# Nanobody changes at the β-sheet of CyaY

A tryptophan on a β-strand marked the binding site on the iron-sulfur cluster assembly protein CyaY from Alteromonadales, with a histidine and several charged residues nearby. Nothing was tested at the bench: all structures and effects on binding were computed predictions.

Target sequence: MALDHSQYHQLADAVLDHITATIDDADLDLDYEQAGNVLELECADDSQIIINKQEAMNQIWVATKFGGFHFSYEEGEWKDDRSGVELYGFLAEAITKQGGEVIRF

Starting nanobody: QWQLVESGGGLVQAGGSLRLSCTASGFTSGPIQTAWYRQTAGNEREWVAFIDEDDRTAYAKSVKGRFTISRDNAKNTVYLQMNSLKPEDTAVYYCATAGIDSSRLLRQHWGQGTPVTVSS

Numbering ran sequentially along each chain, without an antibody scheme. All changes were in the binder, and each mutant was compared with its parent, the best design up to that point.

## Phe50Ile

Phe50 in CDR2 lay against target Gln54 and Trp61. With isoleucine there, predicted engagement strengthened, and the mutant became the parent. Ile50 touched only Trp61, and binder Arg56 lost a hydrogen bond to target His70. The contacts did not explain the gain, though a smaller side chain may have fitted better beside the tryptophan.

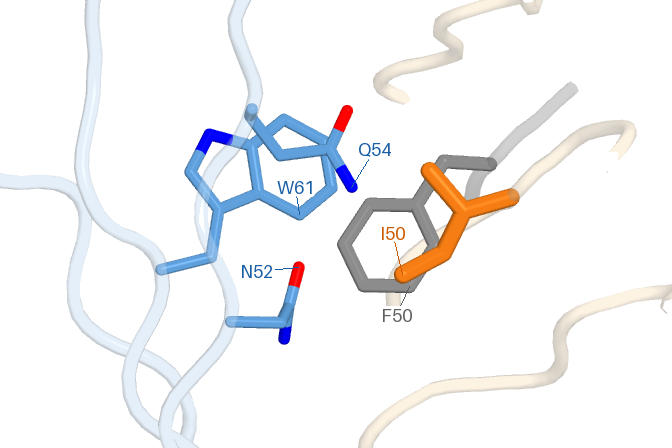
Phe50Ile, with the old side chain in gray, the new one in orange, and target Asn52, Gln54 and Trp61 in blue. Here and below, any dashes link polar atoms that lie close in one sampled model; the discussion ignores those that don't recur across predictions.

## Asp52Ile

Asp52 in CDR2 touched target Trp61 and hydrogen-bonded to target His70. The prediction placed Asp52Ile below the parent, and it was dropped. Isoleucine met both rings but could not make the hydrogen bond, although binder Arg56 regained its own. A small polar residue probably suited this spot better.

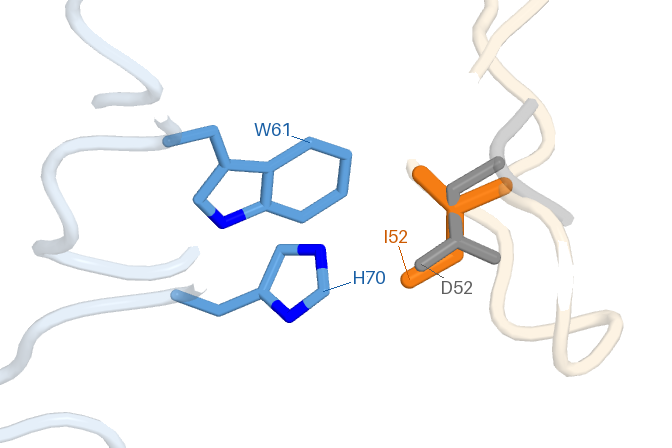
Asp52Ile beside target Trp61 and His70.

## Leu106Tyr

Leu106 in CDR3 paired backbone to backbone with target Gln48 and rested on target Thr64 and Lys65. With tyrosine, predicted affinity held, and the parent stayed. The ring added target Ala63, while binder Ile32 and Gln33 lost their contacts and binder Pro31 and Glu53 gained some. The gains and losses may have cancelled.

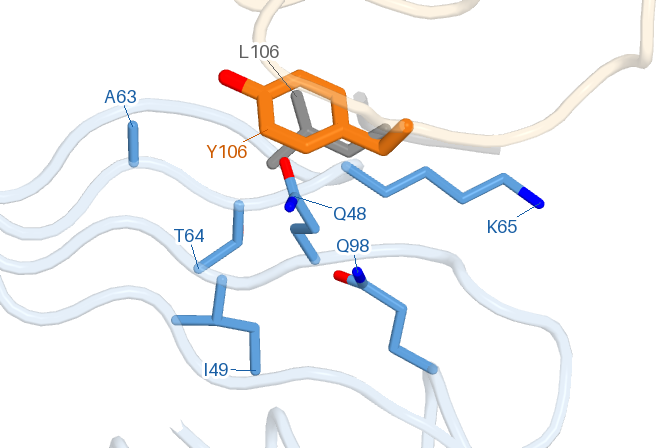
Leu106Tyr with target Gln48, Ala63, Thr64 and Lys65.

## Ile32Tyr and Leu105Arg

Ile32 in CDR1 sat on target Ala63 and Gly67, and Leu105 in CDR3 on target Ser47. The mutant showed poorer predicted binding and was discarded. Arg105 added target Asp45 and Asp46, hydrogen-bonding to the backbone of the former, but Tyr32 found no lasting contact. Its ring may have been too bulky, though neither change was tried alone.

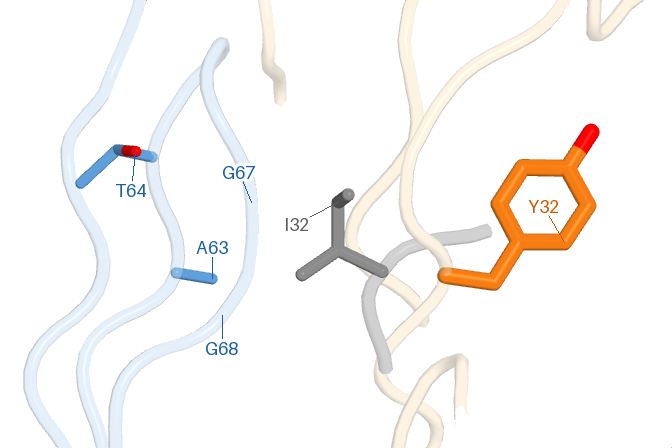
Ile32Tyr near target Ala63, Thr64, Gly67 and Gly68.

## Ile32Thr and Arg56Asn

Ile32 covered target Ala63 and Gly67. Arg56 in CDR2 lay on target Trp61 and His70 and formed a salt bridge with target Asp81, close to the like-charged target Arg82. Against the parent, the mutant came out far worse in the prediction and was dropped. Thr32 made no stable contact, and Asn56 kept only His70. The lost salt bridge plausibly contributed, but the two effects could not be separated.

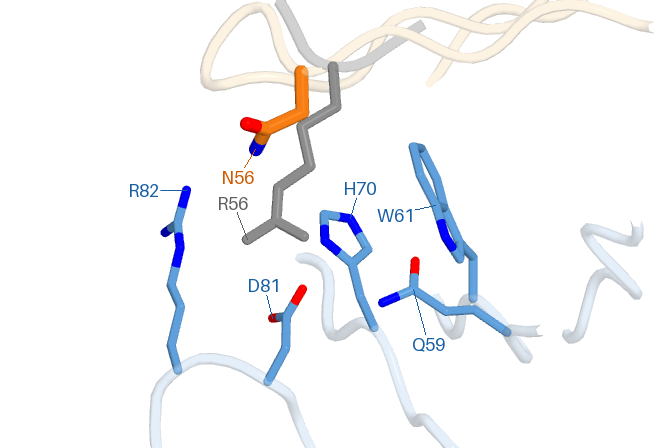
Arg56Asn with target Trp61, His70, Asp81 and Arg82.

## Tyr59Arg

Tyr59 in CDR2 only grazed target Ala56. Engagement was predicted to remain steady with arginine, so the parent was retained. Arg59 also just brushed that alanine, suggesting a position too peripheral to matter much.

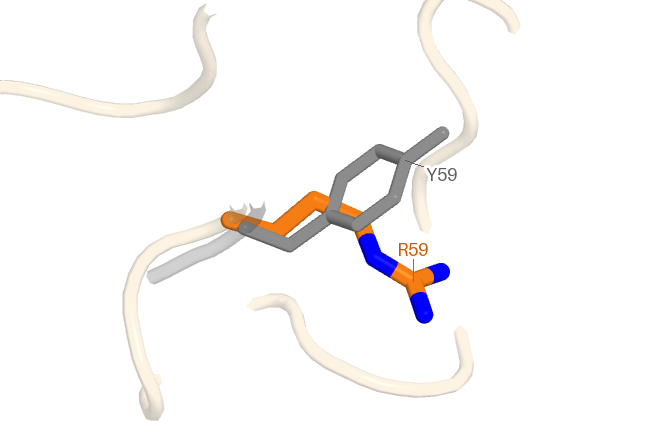
Tyr59Arg, with no target residue close enough to draw.

## Arg107Lys

In this parent, Arg107 in CDR3 made only glancing contact with target Asp46 and Gln48. The model put Arg107Lys level with the parent, and it was not adopted. Lysine settled against Asp46, and keeping a positive charge near that acid probably made the swap easy to tolerate.

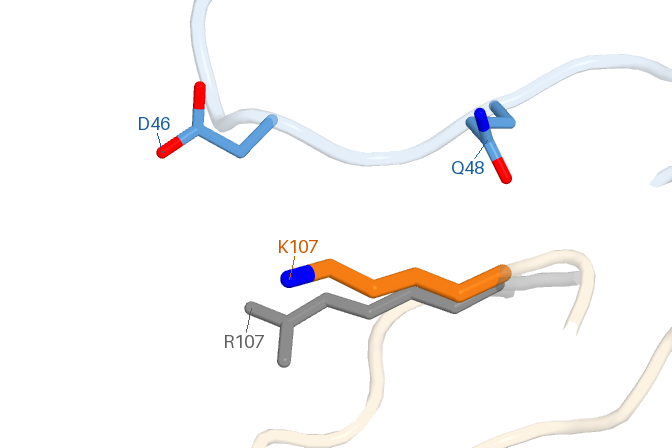
Arg107Lys beside target Asp46 and Gln48.

## Leu105Thr

Leu105 leaned on target Ser47. After the change to threonine, computed affinity was about the same, and the parent stood. Thr105 kept the contact, so this polar patch apparently did not need a large hydrophobic partner.

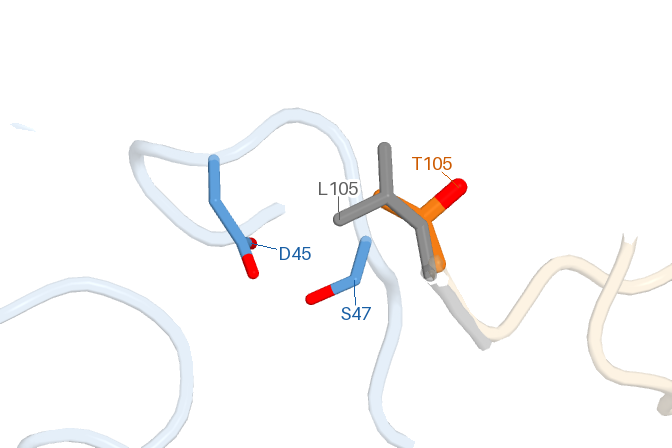
Leu105Thr beside target Asp45 and Ser47.

## Arg56His

Arg56 spanned target Trp61 and His70 and paired with target Asp81. The histidine mutant showed weaker modelled binding and was set aside. His56 touched only His70. Shorter and mostly uncharged, it probably could not replace arginine's combination of reach and charge.

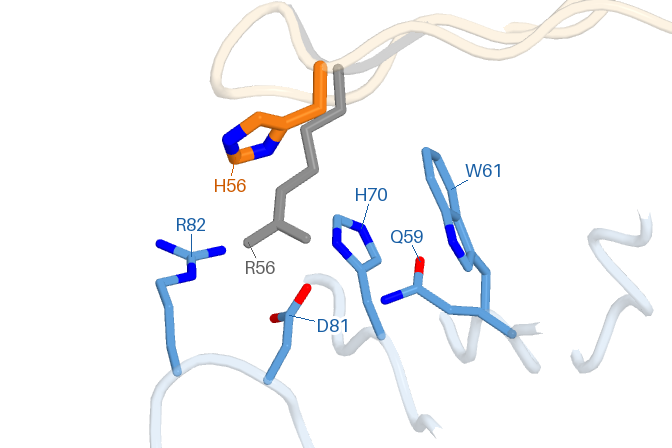
Arg56His with target Trp61, His70, Asp81 and Arg82.

## Ile50Asn, Asp54Lys and Gln108Ile

In CDR2, Ile50 touched target Trp61, and Asp54 formed a salt bridge with target Arg82. Gln108 in CDR3 hydrogen-bonded to target Glu40 and, through its backbone, to target Gln48, while touching the target's own Ile50. The computed result was far worse than the parent, which was kept. The mutant could not be placed reliably, so its contacts were unknown. Lysine facing Arg82 and a polar residue against Trp61 were both plausible liabilities.

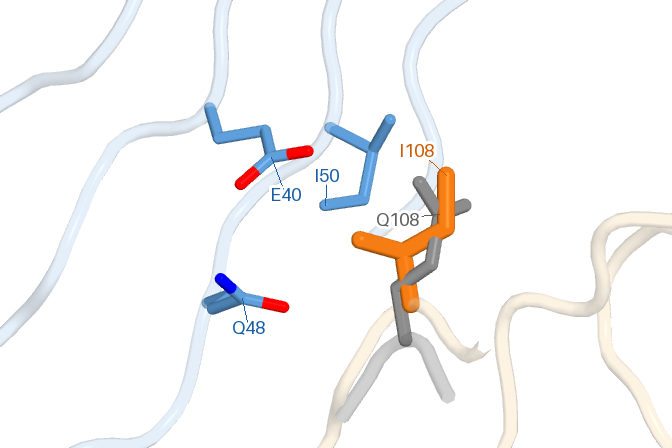
Gln108Ile with target Glu40, Gln48 and Ile50.

## Arg104Gly and Leu106Phe

In CDR3, the Arg104 backbone hydrogen-bonded to target Lys65, while Leu106 met target Gln48, Thr64 and Lys65. Predicted engagement intensified, and both changes were carried forward.

The backbone bonds survived, and Phe106 added target Ala63. In CDR1, contact passed from Ile32 and Gln33 to Pro31, and binder Arg56 regained its hydrogen bond to target His70. The ring may have filled the space better, but tyrosine had made the same contacts without a gain, so removing the Arg104 side chain could also have mattered.

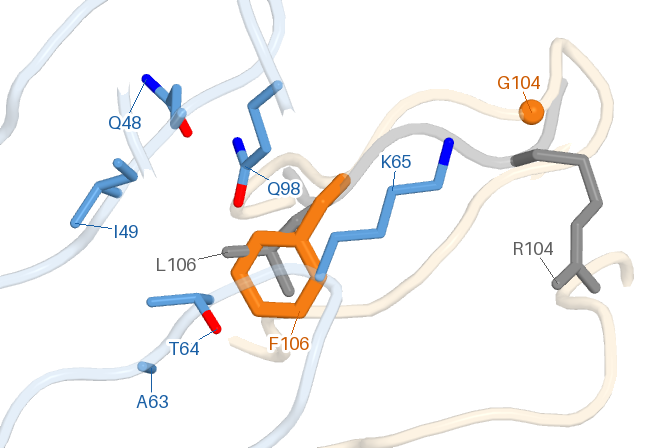
Leu106Phe and Arg104Gly with target Gln48, Ala63, Thr64 and Lys65.

## Gln108Leu

Gln108 hydrogen-bonded to target Glu40 and, by its backbone, to target Gln48. The prediction ranked Gln108Leu alongside the parent, which stayed. Leucine kept the backbone bond and exchanged Glu40 for contact with target Ile50, apparently an even trade. Binder Pro31 and Gly104 also lost their links to target Lys65.

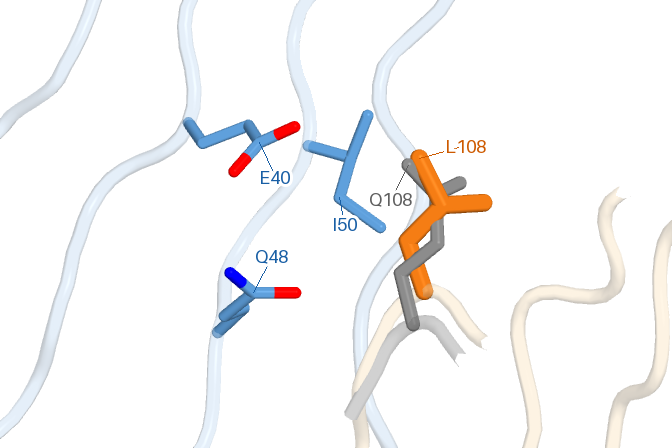
Gln108Leu with target Glu40, Gln48 and Ile50.

## Arg56Val and Phe106Trp

Arg56 held target His70 and Asp81, while Phe106 paired with target Gln48 and covered target Ala63 to Lys65. With these changes, predicted affinity fell sharply, and neither was kept. Val56 touched target Trp61 and His70 but had no salt bridge. Trp106 spread onto target Gln48 and Ile50, while binder Ile100, Gly104 and Leu105 each lost a contact. The missing charge fitted the earlier results at position 56, though the larger ring may also have disturbed CDR3.

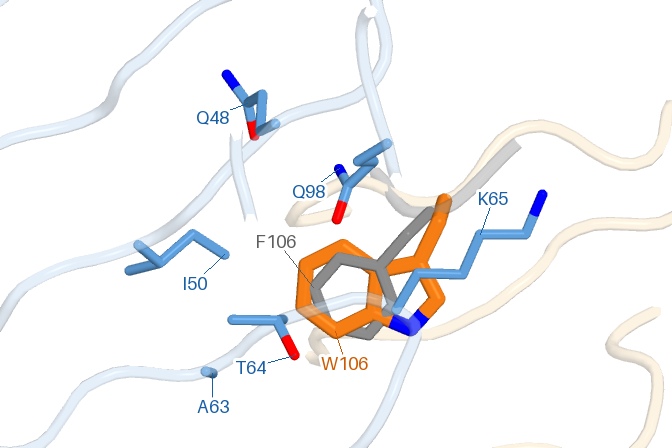
Phe106Trp with target Gln48, Ile50, Ala63, Thr64 and Lys65.

## Ser29Gly, Ile50Phe and Phe106Leu

Ser29 in CDR1 had no regular partner, binder Ile50 touched target Trp61, and Phe106 lay over target Ala63 to Lys65. The mutant showed much poorer predicted binding and was rejected. Gly29 remained out of contact, Phe50 added target Asn52, and Leu106 gave up Ala63, which binder Ile32 and Gln33 took back. The reversions at 50 and 106 seemed the likelier causes, since both lay in the interface.

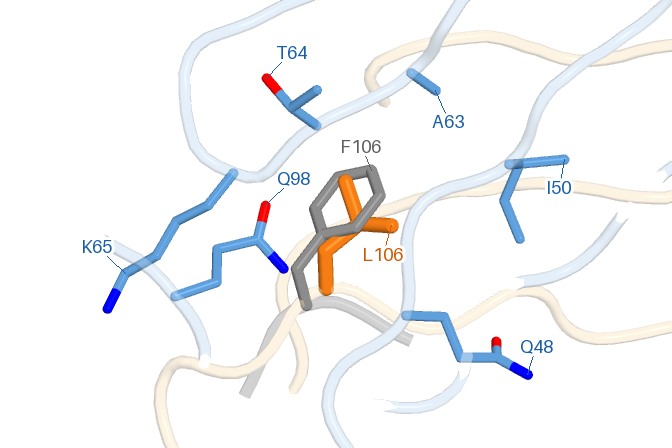
Phe106Leu with target Gln48, Ala63, Thr64 and Lys65.

## Ile50Phe

Binder Ile50, which rested on target Trp61, was now changed alone. Relative to the parent, the prediction was worse, and isoleucine stayed. Phe50 still touched Trp61, and binder Gln33 and Gln108 gained contacts, so the contacts did not explain the loss. The drop was smaller than for the preceding mutant, suggesting that Phe106Leu or Ser29Gly had carried a further cost.

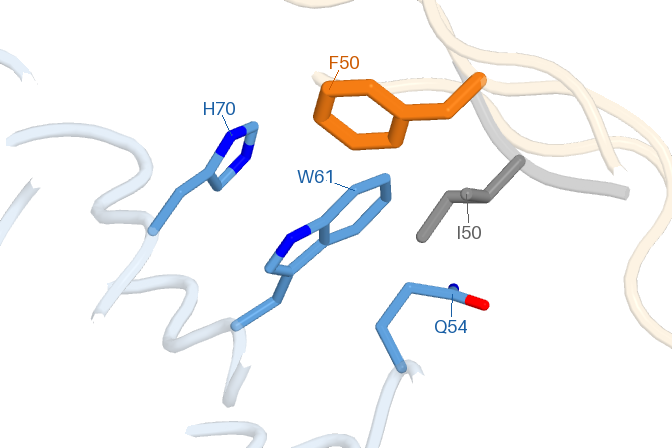
Ile50Phe with target Gln54, Trp61 and His70.

## Asp52Ser, Ile100Thr and Gln108Leu

Asp52 hydrogen-bonded to target His70, Ile100 in CDR3 lay on target Lys65, and Gln108 bonded to target Glu40 and Gln48. Modelled engagement grew stronger, and this mutant became the parent.

Ser52 sat against target Trp61, Thr100 only skimmed Lys65, and Leu108 met target Ile50 while keeping its backbone bond. CDR1 contact returned from Pro31 to Ile32 and Gln33, and binder Arg56 lost its hydrogen bond to His70. Because Gln108Leu alone had been neutral, the gain probably involved one or both of the other changes, possibly in concert with it.

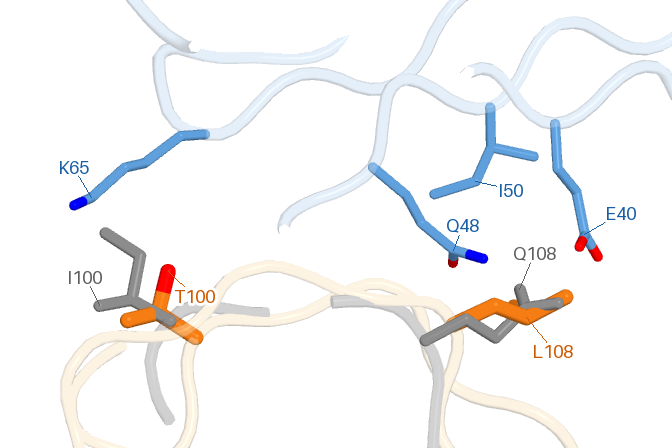
Gln108Leu and Ile100Thr with target Glu40, Gln48, Ile50 and Lys65.

## Ser52His, Gly104Asn and Phe106Asp

Ser52 touched target Trp61, Gly104 bonded to target Lys65, and Phe106 covered target Gln48 and Ala63 to Lys65. The model placed the mutant far below the parent, and it was dropped. No dependable binding arrangement emerged. Putting a charge where the phenyl ring had lain was probably costly, though the larger residues at 52 and 104 may have contributed.

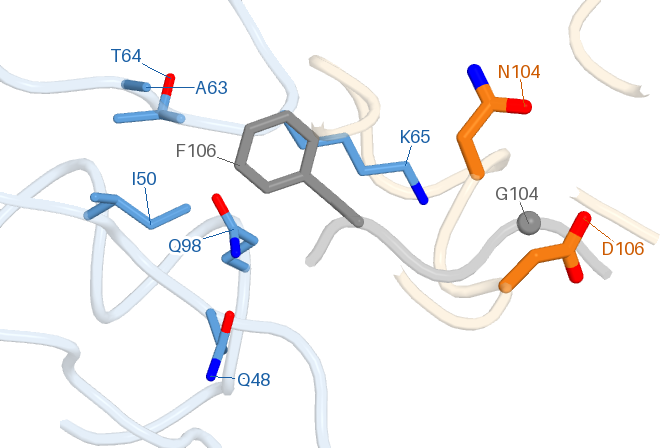
Phe106Asp and Gly104Asn laid onto the parent's pose, with target Gln48, Ala63, Thr64 and Lys65.

## Ile50Phe alongside Ser52

Binder Ile50 now shared target Trp61 with binder Ser52. On the change to phenylalanine, expected affinity decreased, and the parent was kept. Phe50 reached target His70 as well as Trp61, while CDR1 contact shifted from Ile32 and Gln33 to Pro31. The rigid ring probably seated the binder less well than isoleucine did.

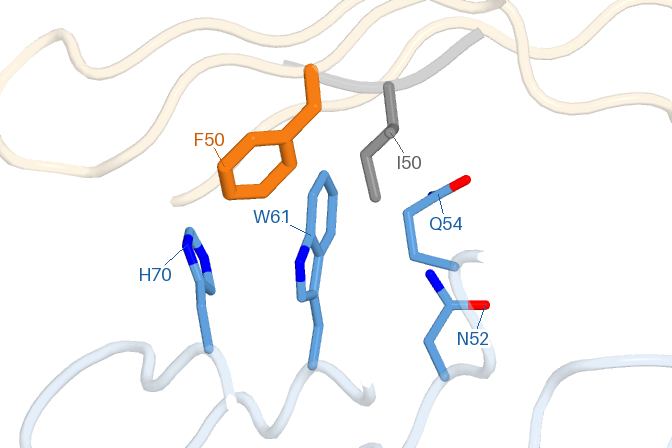
Ile50Phe with target Asn52, Gln54, Trp61 and His70.

## The resulting design

The best design carried Phe50Ile, Asp52Ser, Ile100Thr, Arg104Gly, Leu106Phe and Gln108Leu. It was predicted to bind far better than the starting nanobody, with a confidently modelled interface.

Final sequence: QWQLVESGGGLVQAGGSLRLSCTASGFTSGPIQTAWYRQTAGNEREWVAIISEDDRTAYAKSVKGRFTISRDNAKNTVYLQMNSLKPEDTAVYYCATAGTDSSGLFRLHWGQGTPVTVSS

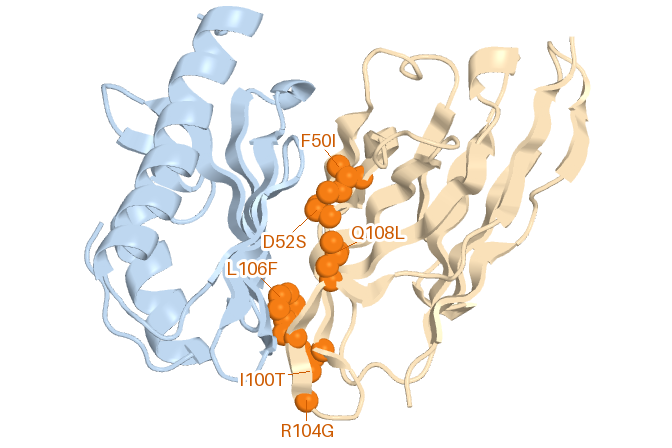
The whole final complex, with the target in pale blue, the binder in pale orange and side chains that differ from the start as orange spheres.

## What the predictions favored against CyaY

In CDR2, the predictions favored compact side chains against target Trp61. Isoleucine beat phenylalanine at binder position 50 in every direct comparison, and a small polar residue suited position 52. Arginine at 56 reached target Asp81, and every mutant that replaced it fared worse.

In CDR3, they favored backbone hydrogen bonds from positions 106 and 108 to target Gln48, with phenylalanine at 106 covering target Ala63 to Lys65. That ring arrived together with glycine at 104. Binder positions 59, 105, 107 and 108 each tolerated the single change tried.

The predictions argued against phenylalanine at binder position 50, isoleucine at 52 and short neutral residues at 56. Less directly, combined changes counted against tyrosine or threonine at 32, asparagine at 50, lysine at 54 opposite target Arg82, and aspartate or tryptophan at 106. Touching more of the target did not reliably help, and fit and charge pairing appeared to matter more.